# Mutating an antibody against Secreted Ly-6/uPAR domain-containing protein 2

The target was Secreted Ly-6/uPAR domain-containing protein 2: MQFHAGFLLAILLSLQLASAQAMWCHHCKGFGGCSHKSRCRGDSTHCVTVATRDLISFNNLPLVTKRCQRGCPTIESLGLGPNVSIVCCQASLCNQD

The starting antibody Fv, numbered sequentially along each chain, was: VH: QVQLQESGPGLVKPSETLSLTCTVSGFSISKGNWHWVRQAPGKGLEWLGVIDHSGNSHYNTPFTSRLTISVDTSKNQFSLKLSSVTAADTAVYYCARDDTTSLEHWGQGTLVTVSS VL: EIVLTQSPDFQSVTPKEKVTITCRASQSIDDDLHWYQQKPDQSPKLLIKHVDELESGIPSRFSGSGSGTDFTLTINSLEAEDAATYYCQQGYGTDDTFGQGTKLEIK

Predicted starting complex, target first:
Amino acid sequence: MQFHAGFLLAILLSLQLASAQAMWCHHCKGFGGCSHKSRCRGDSTHCVTVATRDLISFNNLPLVTKRCQRGCPTIESLGLGPNVSIVCCQASLCNQD
Amino acid sequence: QVQLQESGPGLVKPSETLSLTCTVSGFSISKGNWHWVRQAPGKGLEWLGVIDHSGNSHYNTPFTSRLTISVDTSKNQFSLKLSSVTAADTAVYYCARDDTTSLEHWGQGTLVTVSS
Amino acid sequence: EIVLTQSPDFQSVTPKEKVTITCRASQSIDDDLHWYQQKPDQSPKLLIKHVDELESGIPSRFSGSGSGTDFTLTINSLEAEDAATYYCQQGYGTDDTFGQGTKLEIK
């Protein structure tokens, strides 16, 4: 009987530890911002926010993309022009609006 | 259940404006991002642009001079206008929805033929 | 512009066999890669999002893998109903792009 209780506790603790060690970021796309909590893949190191301004539309909010990523991207690596801003951070869910 | 349905003329003359409407049912247009995608006969999918309920939009670069996407929240609809069409604009036009980065819901598609 | 290149363009396949379709991105798109199935005269249907997250109602014979620039869609035991064109799509950049498509036919 004691073996079943210890086994169940070990399973519960393992599930808790696995969840606690997972990195979470917002992963979404939306004008002006967005929010969608997501569990990152295990090799993610950063939460990223990329904001792109549409040079043709005068009144549009910037298109904001949020994601998990391994490393912080550069403007050159995204293939985007000078109308782009990138913010990286390394704490879970740190890429909130 | 989110349902999207395209409507509009199936035949448009060259140099005129192609105009389509997507009617959204089972879900509020205020939630998510709303896309137009097209597919020329026998060809692949081509993304055209996106709009939100407030009218913020972003168009695929080759289409920025000819494309207008608009939204009518009171009718739960969004629409497409593509000006100065040619035979190259003959395609099936799809509306679609996302709230992340994938297109989860698609309309049935409507064929628009550009012919004299 | 982020270009997605699929391989092969066309494949004729025997039922019950394993099928792999590849998608290569012109730059890293991390895990922002999605797969769609399109049967003749139908809308595309989302199969897999974010590389390996199977959509509800999609049979478990479908799976995805990869990261960065190289991605794979796998059908482990092909069924006749899987005859379709398959597309990859990225949402990493400001403009969404699709691969050119891979058509599967049943022998």
């Amino acid at each position: 009987m004691q073996f079943h209780a210890g086994f169940l506790l070990a399973i519960l603790l393992s599930l808790q530890l696995a969840s606690a060690q997972a990195m979470w970021c917002h992963h979404c796309k939306g004008f002006g911002g967005c929010s969608h909590k997501s569990r990152c893949r295990g090799d993610s190191t950063h939460c990223v926010t990329v904001a792109t301004r549409d040079l043709i539309s005068f009144n549009n909010l910037p298109l904001v993309t949020k994601r998990c990523q391994r490393g912080c991207p550069t403007i050159e690596s995204l293939g985007l022009g000078p109308n782009v801003s990138i913010v990286c951070c390394q704490a879970s869910l740190c890429n909130q609006d | 259940q989110v349902q999207l349905q395209e409507s509009g003329p199936g035949l448009v003359k060259p140099s005129e404006t192609l105009s389509l409407t997507c009617t959204v049912s089972g879900f509020s247009i205020s939630k998510g991002n709303w896309h137009w995608v097209r597919q020329a006969p026998g060809k692949g999918l081509e993304w055209l642009g996106v709009i939100d309920h407030s009218g913020n939009s972003h168009y695929n670069t080759p289409f920025t001079s000819r494309l207008t996407i608009s939204v009518d929240t009171s009718k739960n609809q969004f629409s497409l206008k593509l000006s100065s069409v040619t035979a190259a604009d003959t395609a099936v036009y799809y509306c679609a929805r996302d709230d992340t980065t994938s297109l989860e819901h698609w309309g049935q598609g409507t064929l628009v033929t550009v012919s004299s | 512009e982020i270009v997605l290149t699929q391989s092969p363009d066309f494949q004729s396949v025997t039922p019950k066999e394993k099928v792999t379709i590849t998608c290569r991105a012109s730059q890293s798109i991390d895990d922002d890669l999605h797969w769609y199935q399109q049967k003749p005269d139908q809308s595309p249907k989302l199969l897999i999002k974010h590389v390996d997250e199977l959509e509800s109602g999609i049979p478990s014979r479908f799976s995805g893998s990869g990261s960065g620039t190289d991605f794979t869609l796998t059908i482990n035991s092909l069924e006749a109903e899987d005859a379709a064109t398959y597309y990859c799509q990225q949402g990493y950049g400001t403009d969404d792009t699709f691969g050119q498509g891979t058509k599967l036919e049943i022998k």

Every structure and outcome here was computed, and none was measured in an experiment.

## Light-chain Y92F

The first candidate removed the hydroxyl from light-chain Y92, a CDR-L3 residue that rested against target R67 and L78. It ranked about level with the starting design, which remained the incumbent. Phenylalanine kept the same neighbours, suggesting that the hydroxyl added little.

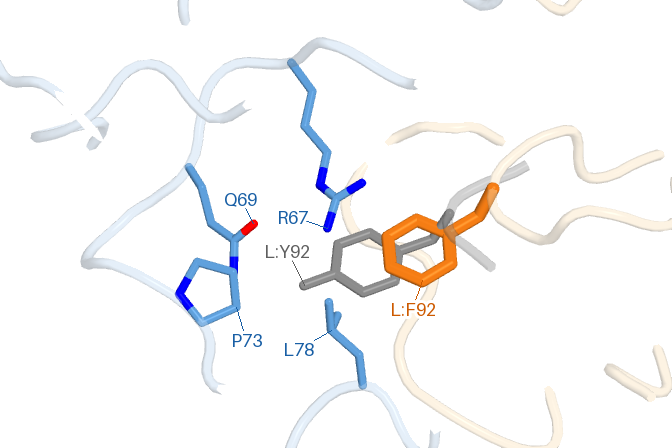
Light-chain Y92F, with the old side chain in gray, the new one in orange, and target R67, Q69, P73 and L78 in blue. Only one of the repeated predictions is pictured each time, with dashes for its possible hydrogen bonds; some don't hold up in repeat predictions, and the text doesn't count them.

## Heavy-chain D52M

In CDR-H2, heavy-chain D52 lay against target F31 and was changed to methionine. The mutation was expected to hurt. Methionine still touched F31, but heavy-chain N56 lost its hydrogen bond to the target's L61 backbone, while the light-chain G66 backbone gained one to target R41. The longer, nonpolar side chain may have nudged the antibody out of position.

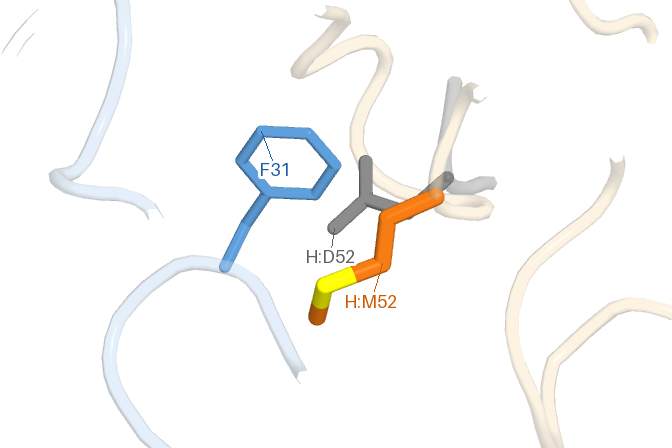
Heavy-chain D52M beside target F31.

## Light-chain Y92S

Serine at light-chain 92 removed the whole ring that had met target R67 and L78. The ranking hardly moved. Serine only grazed target T65 and R67, so the ring's packing seemed dispensable in this design. The incumbent kept its tyrosine.

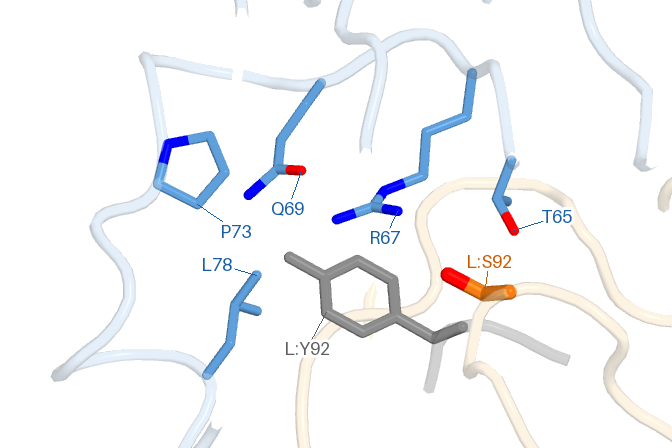
Light-chain Y92S with target T65, R67, Q69, P73 and L78.

## Heavy-chain I29L

Heavy-chain I29, in CDR-H1, had no lasting contact with the target and was swapped for leucine. This candidate scored about the same as the incumbent and was not kept. Leucine did not engage the target either, as might be expected of a conservative swap away from the interface.

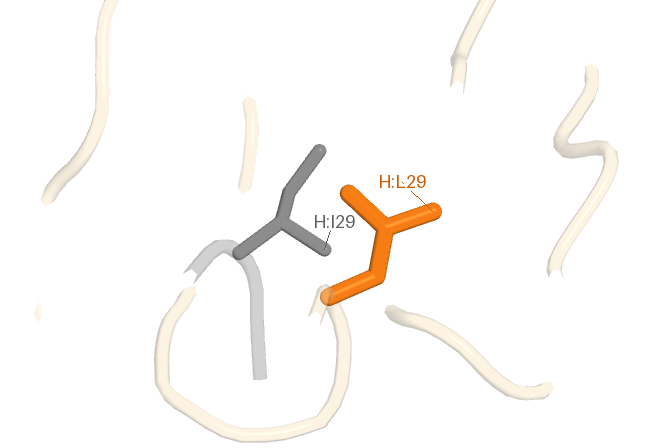
Heavy-chain I29L, with no target residue near enough to draw.

## Heavy-chain D52N

Asparagine replaced heavy-chain D52, removing a negative charge next to target F31. It was expected to make little difference, and the incumbent stayed. The F31 contact survived. Taken with the methionine result, this suggested that a compact, polar shape mattered more here than charge.

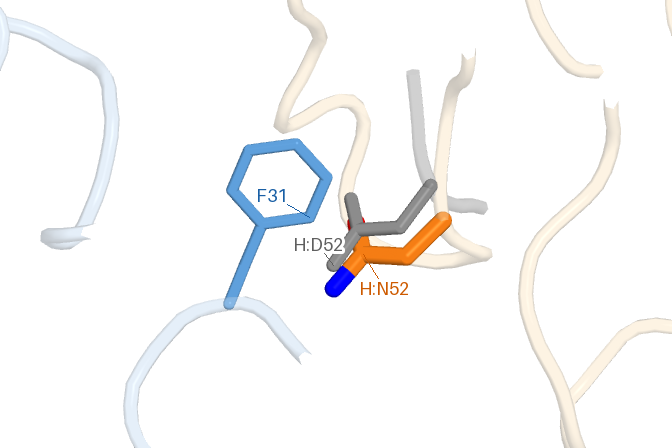
Heavy-chain D52N beside target F31.

## Heavy-chain V50T + light-chain D32K

This candidate put threonine at heavy-chain V50, which pressed against target F31 from CDR-H2, and lysine at light-chain D32, which brushed target H27 from CDR-L1. The pair scored below the incumbent. Threonine still met F31, and lysine formed a hydrogen bond to H27. A hydroxyl beside the phenyl ring may have been costly, as may a positive charge facing a basic part of the target, but the two effects could not be separated.

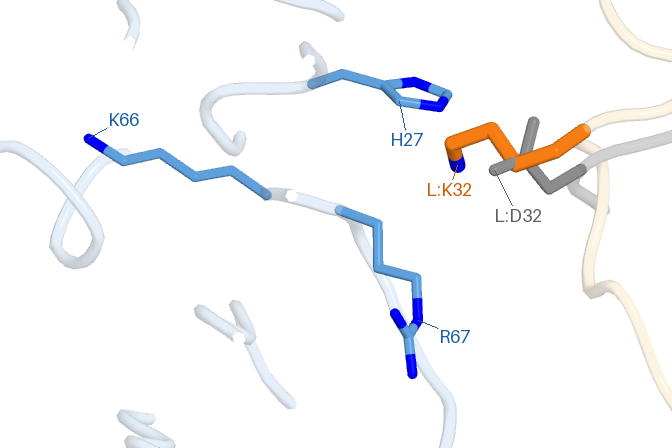
Light-chain D32K with target H27, K66 and R67.

## Heavy-chain D52V + light-chain D52Y

Heavy-chain D52, the neighbour of target F31, became valine. Light-chain D52, which formed a salt bridge from CDR-L2 to target R41, became tyrosine. Together they ranked far worse, and the antibody could not be placed reliably on the target. Removing the acidic partner of R41 was a plausible cause, though a branched, nonpolar residue in CDR-H2 could also have contributed.

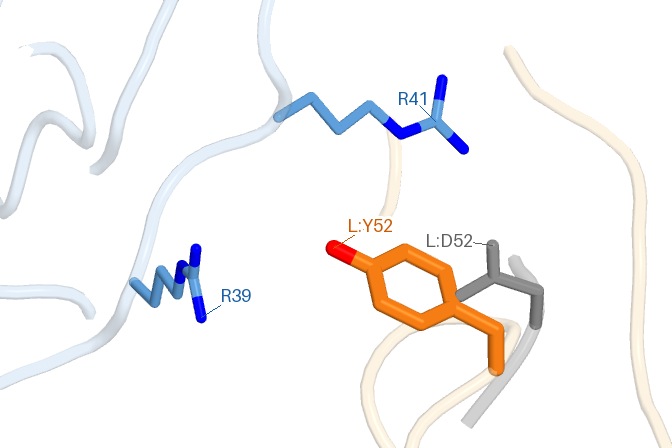
Light-chain D52Y with target R39 and R41.

## Heavy-chain N56I

Heavy-chain N56, in CDR-H2, nestled against target F31 and L61 and hydrogen-bonded to the L61 backbone. Changing it to isoleucine was expected to hurt badly. The predicted complex was too uncertain for new contacts to be read. Isoleucine's side chain cannot form hydrogen bonds, so this site probably needed a polar group despite its greasy neighbours, although branching may also have strained the loop.

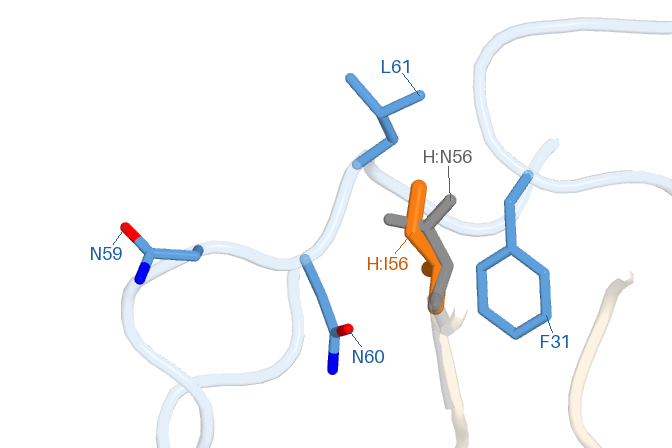
Heavy-chain N56I laid onto the earlier design's pose, with target F31, N59, N60 and L61.

## Light-chain D95H

Histidine replaced light-chain D95, a CDR-L3 residue with no persistent target contact. The candidate scored above the starting design and became the incumbent. Histidine made no persistent contact either, so the contacts did not explain the gain.

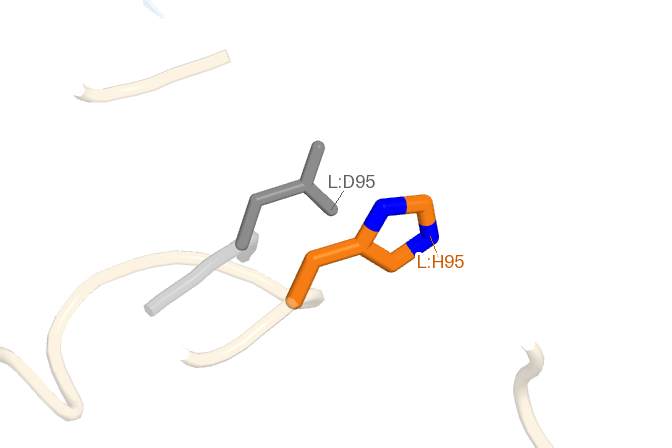
Light-chain D95H, with no target residue close enough to show.

## Heavy-chain N56I + heavy-chain T100Y

In the new incumbent, heavy-chain N56 touched target F31, N60 and L61 and still bonded to the L61 backbone. Isoleucine there was paired with tyrosine at heavy-chain T100, which leaned on target H36 from CDR-H3. This candidate scored far below the incumbent and gave no trustworthy binding geometry. N56I had done similar damage alone, so little could be learned about T100Y.

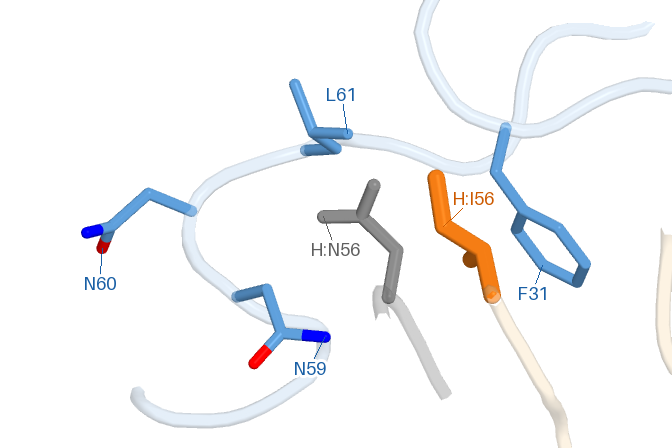
Heavy-chain N56I with target F31, N59, N60 and L61.

## Heavy-chain N56D + light-chain T94S

Next, heavy-chain N56 became aspartate, while serine replaced light-chain T94, a CDR-L3 residue lying against target T52 and L63. The combination ranked worse. Aspartate kept the contacts with target F31 and L61, hydrogen bond included, but lost N60, and serine kept T52 but lost L63. A new backbone hydrogen bond joined heavy-chain T100 to target K29. Thinner packing or the added charge may have outweighed it, though neither mutation was tested alone.

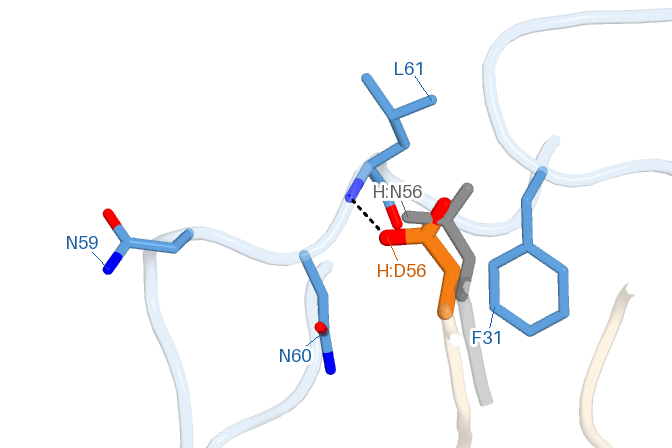
Heavy-chain N56D with target F31, N59, N60 and L61.

## Heavy-chain H58G + light-chain T94P

Heavy-chain H58, in CDR-H2, touched target F31 and L63, while light-chain T94 touched target T52 and L63. They became glycine and proline, respectively. The pair was expected to help, and both mutations were carried forward.

Glycine only skimmed F31, and proline made glancing contact with target K29, T52, L63 and L80, so direct packing did not account for the result. Glycine frees a backbone and proline restrains it, and either might have let the loops settle better.

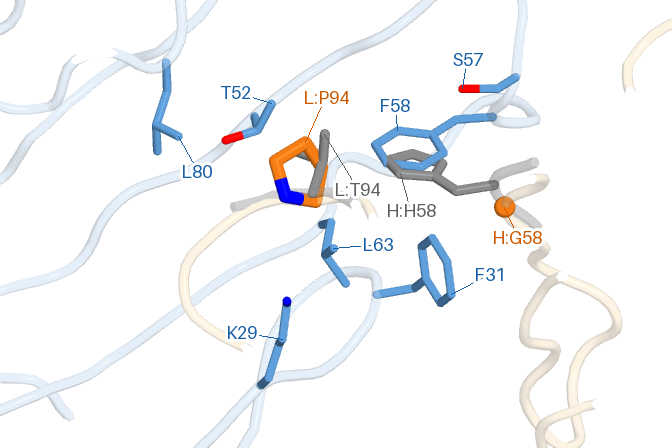
Light-chain T94P + heavy-chain H58G with target K29, F31, T52, S57, F58, L63 and L80.

## Light-chain Y92D

By now light-chain Y92 lay against target R67 and L80 and hydrogen-bonded to the target's L78 backbone. With aspartate in its place, the candidate scored below the incumbent. It gained a salt bridge to R67 but lost touch with the leucines. Since serine had been tolerated earlier, the cost may have come from a charge near those leucines, or from the ring mattering more in this incumbent.

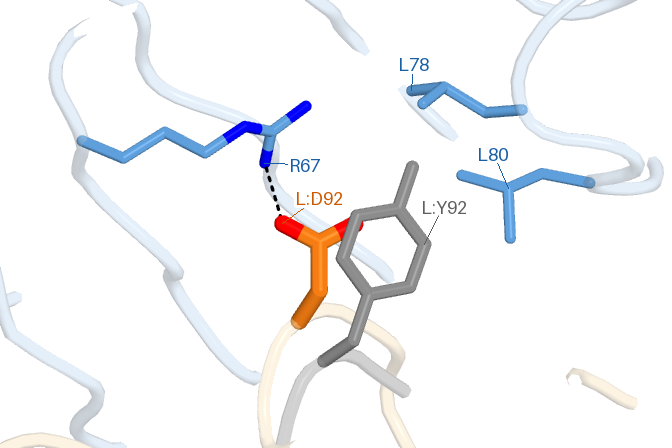
Light-chain Y92D with target R67, L78 and L80.

## Light-chain G91R

Light-chain G91, in CDR-L3, used its backbone to hydrogen-bond to target K29. Arginine at this position ranked better and joined the incumbent.

The bond to K29 remained, and the changes appeared elsewhere. Heavy-chain S57 gained hydrogen bonds to target N59, and the heavy-chain T100 backbone bonded to that of K29. Heavy-chain T101 stopped touching K29, and light-chain D32 lost a hydrogen bond to target H27. Arginine beside lysine offers no charge attraction, so the benefit probably came from a shift in the overall fit.

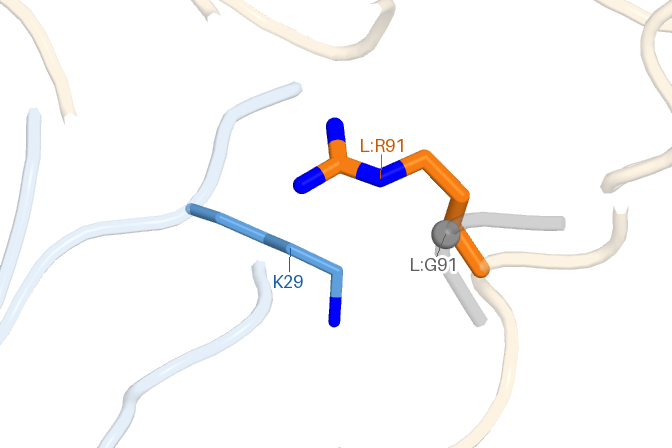
Light-chain G91R beside target K29.

## Heavy-chain D98Q + light-chain Y92H

Glutamine replaced heavy-chain D98, a CDR-H3 residue without a stable target contact. Histidine replaced light-chain Y92, then nestled among target R67, L78 and L80. The candidate scored above the incumbent and took its place.

Glutamine hydrogen-bonded to the target's K29 backbone, while histidine bonded to the L78 backbone and touched L78 and L80. Further hydrogen bonds linked heavy-chain G55 to target N59, heavy-chain N56 to target N60, and light-chain Q27 to target G79. In exchange, N56 lost its bond to target L61, heavy-chain D52 left target F31, and light-chain D31 stopped packing against target R41. Better hydrogen bonding may explain the gain, but neither mutation could be credited alone.

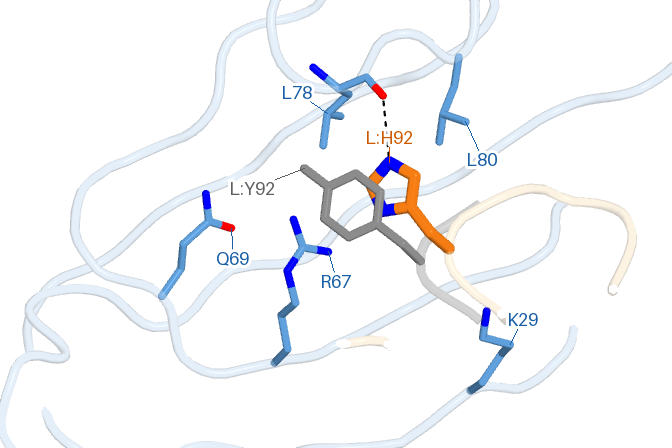
Light-chain Y92H with target K29, R67, Q69, L78 and L80.

## Heavy-chain N33Y + light-chain H92W

Heavy-chain N33, which hydrogen-bonded from CDR-H1 to the target's K29 backbone, became tyrosine. Light-chain H92, the partner of target L78 and L80, became tryptophan. The pair ranked about even with the incumbent and was not adopted.

Tyrosine traded the K29 bond for contact with target G30 and F31. Tryptophan kept histidine's contacts and added target R67, and heavy-chain D52 met F31 again. However, light-chain Q27 lost its bond to target G79, and light-chain D32 lost a salt bridge to K29. The extra packing and the lost polar contacts may have cancelled out.

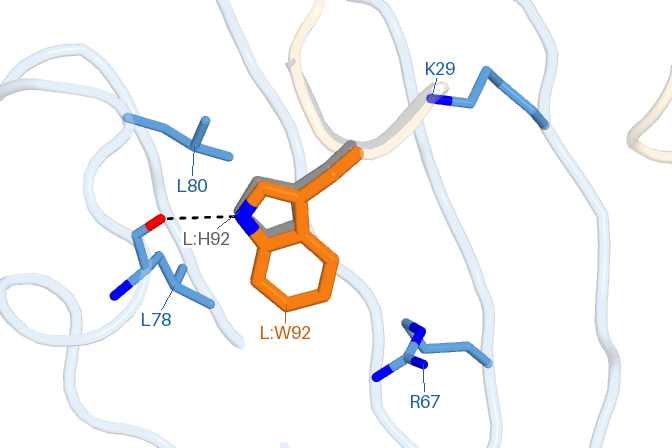
Light-chain H92W with target K29, R67, L78 and L80.

## The final design

The best design carried heavy-chain H58G + D98Q and light-chain G91R + Y92H + T94P + D95H. It ranked far better than the start, and its interface was predicted with confidence.

Its sequence was: VH: QVQLQESGPGLVKPSETLSLTCTVSGFSISKGNWHWVRQAPGKGLEWLGVIDHSGNSGYNTPFTSRLTISVDTSKNQFSLKLSSVTAADTAVYYCARQDTTSLEHWGQGTLVTVSS VL: EIVLTQSPDFQSVTPKEKVTITCRASQSIDDDLHWYQQKPDQSPKLLIKHVDELESGIPSRFSGSGSGTDFTLTINSLEAEDAATYYCQQRHGPHDTFGQGTKLEIK

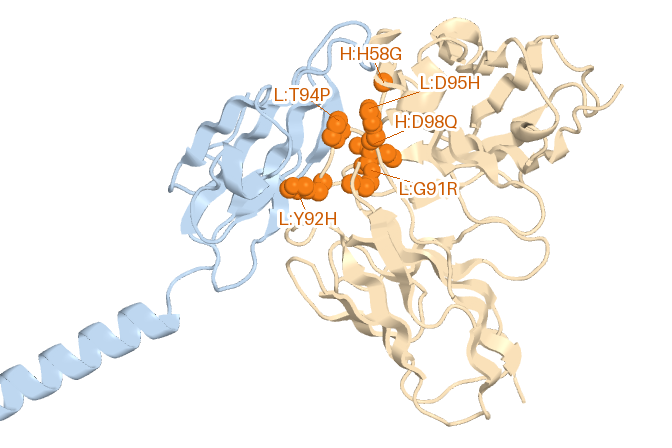
The final complex, with the target in pale blue, the antibody in pale orange, and side chains that differ from the start as orange spheres.

## What the predictions favored

The predictions favored polar partners around target K29. Heavy-chain N33, Q98 and T100 hydrogen-bonded to its backbone, light-chain D32 supplied a salt bridge, and the light-chain R91 backbone added a hydrogen bond. Acidic side chains also met the target's arginines, with light-chain D31 and D52 at R41 and light-chain D30 at R67, though none of these acids was tested alone.

Around target F31 and the loop from I56 to L61, the preferred design had nonpolar valine at heavy-chain 50, a small polar residue at heavy-chain 52 and asparagine at heavy-chain 56, with hydrogen bonds along CDR-H2. Heavy-chain G58 and light-chain P94 were favored as a pair, and light-chain H95 ended up bonded to target S57. Light-chain 92, facing target L78 and L80, accepted a range of uncharged side chains.

The clearest thing to avoid was isoleucine at heavy-chain 56. The predictions also disfavored methionine at heavy-chain 52, aspartate at light-chain 92, and the combinations that removed light-chain D32 or D52. A new contact did not guarantee a better ranking, so each mutation was best judged by what happened across the whole predicted interface.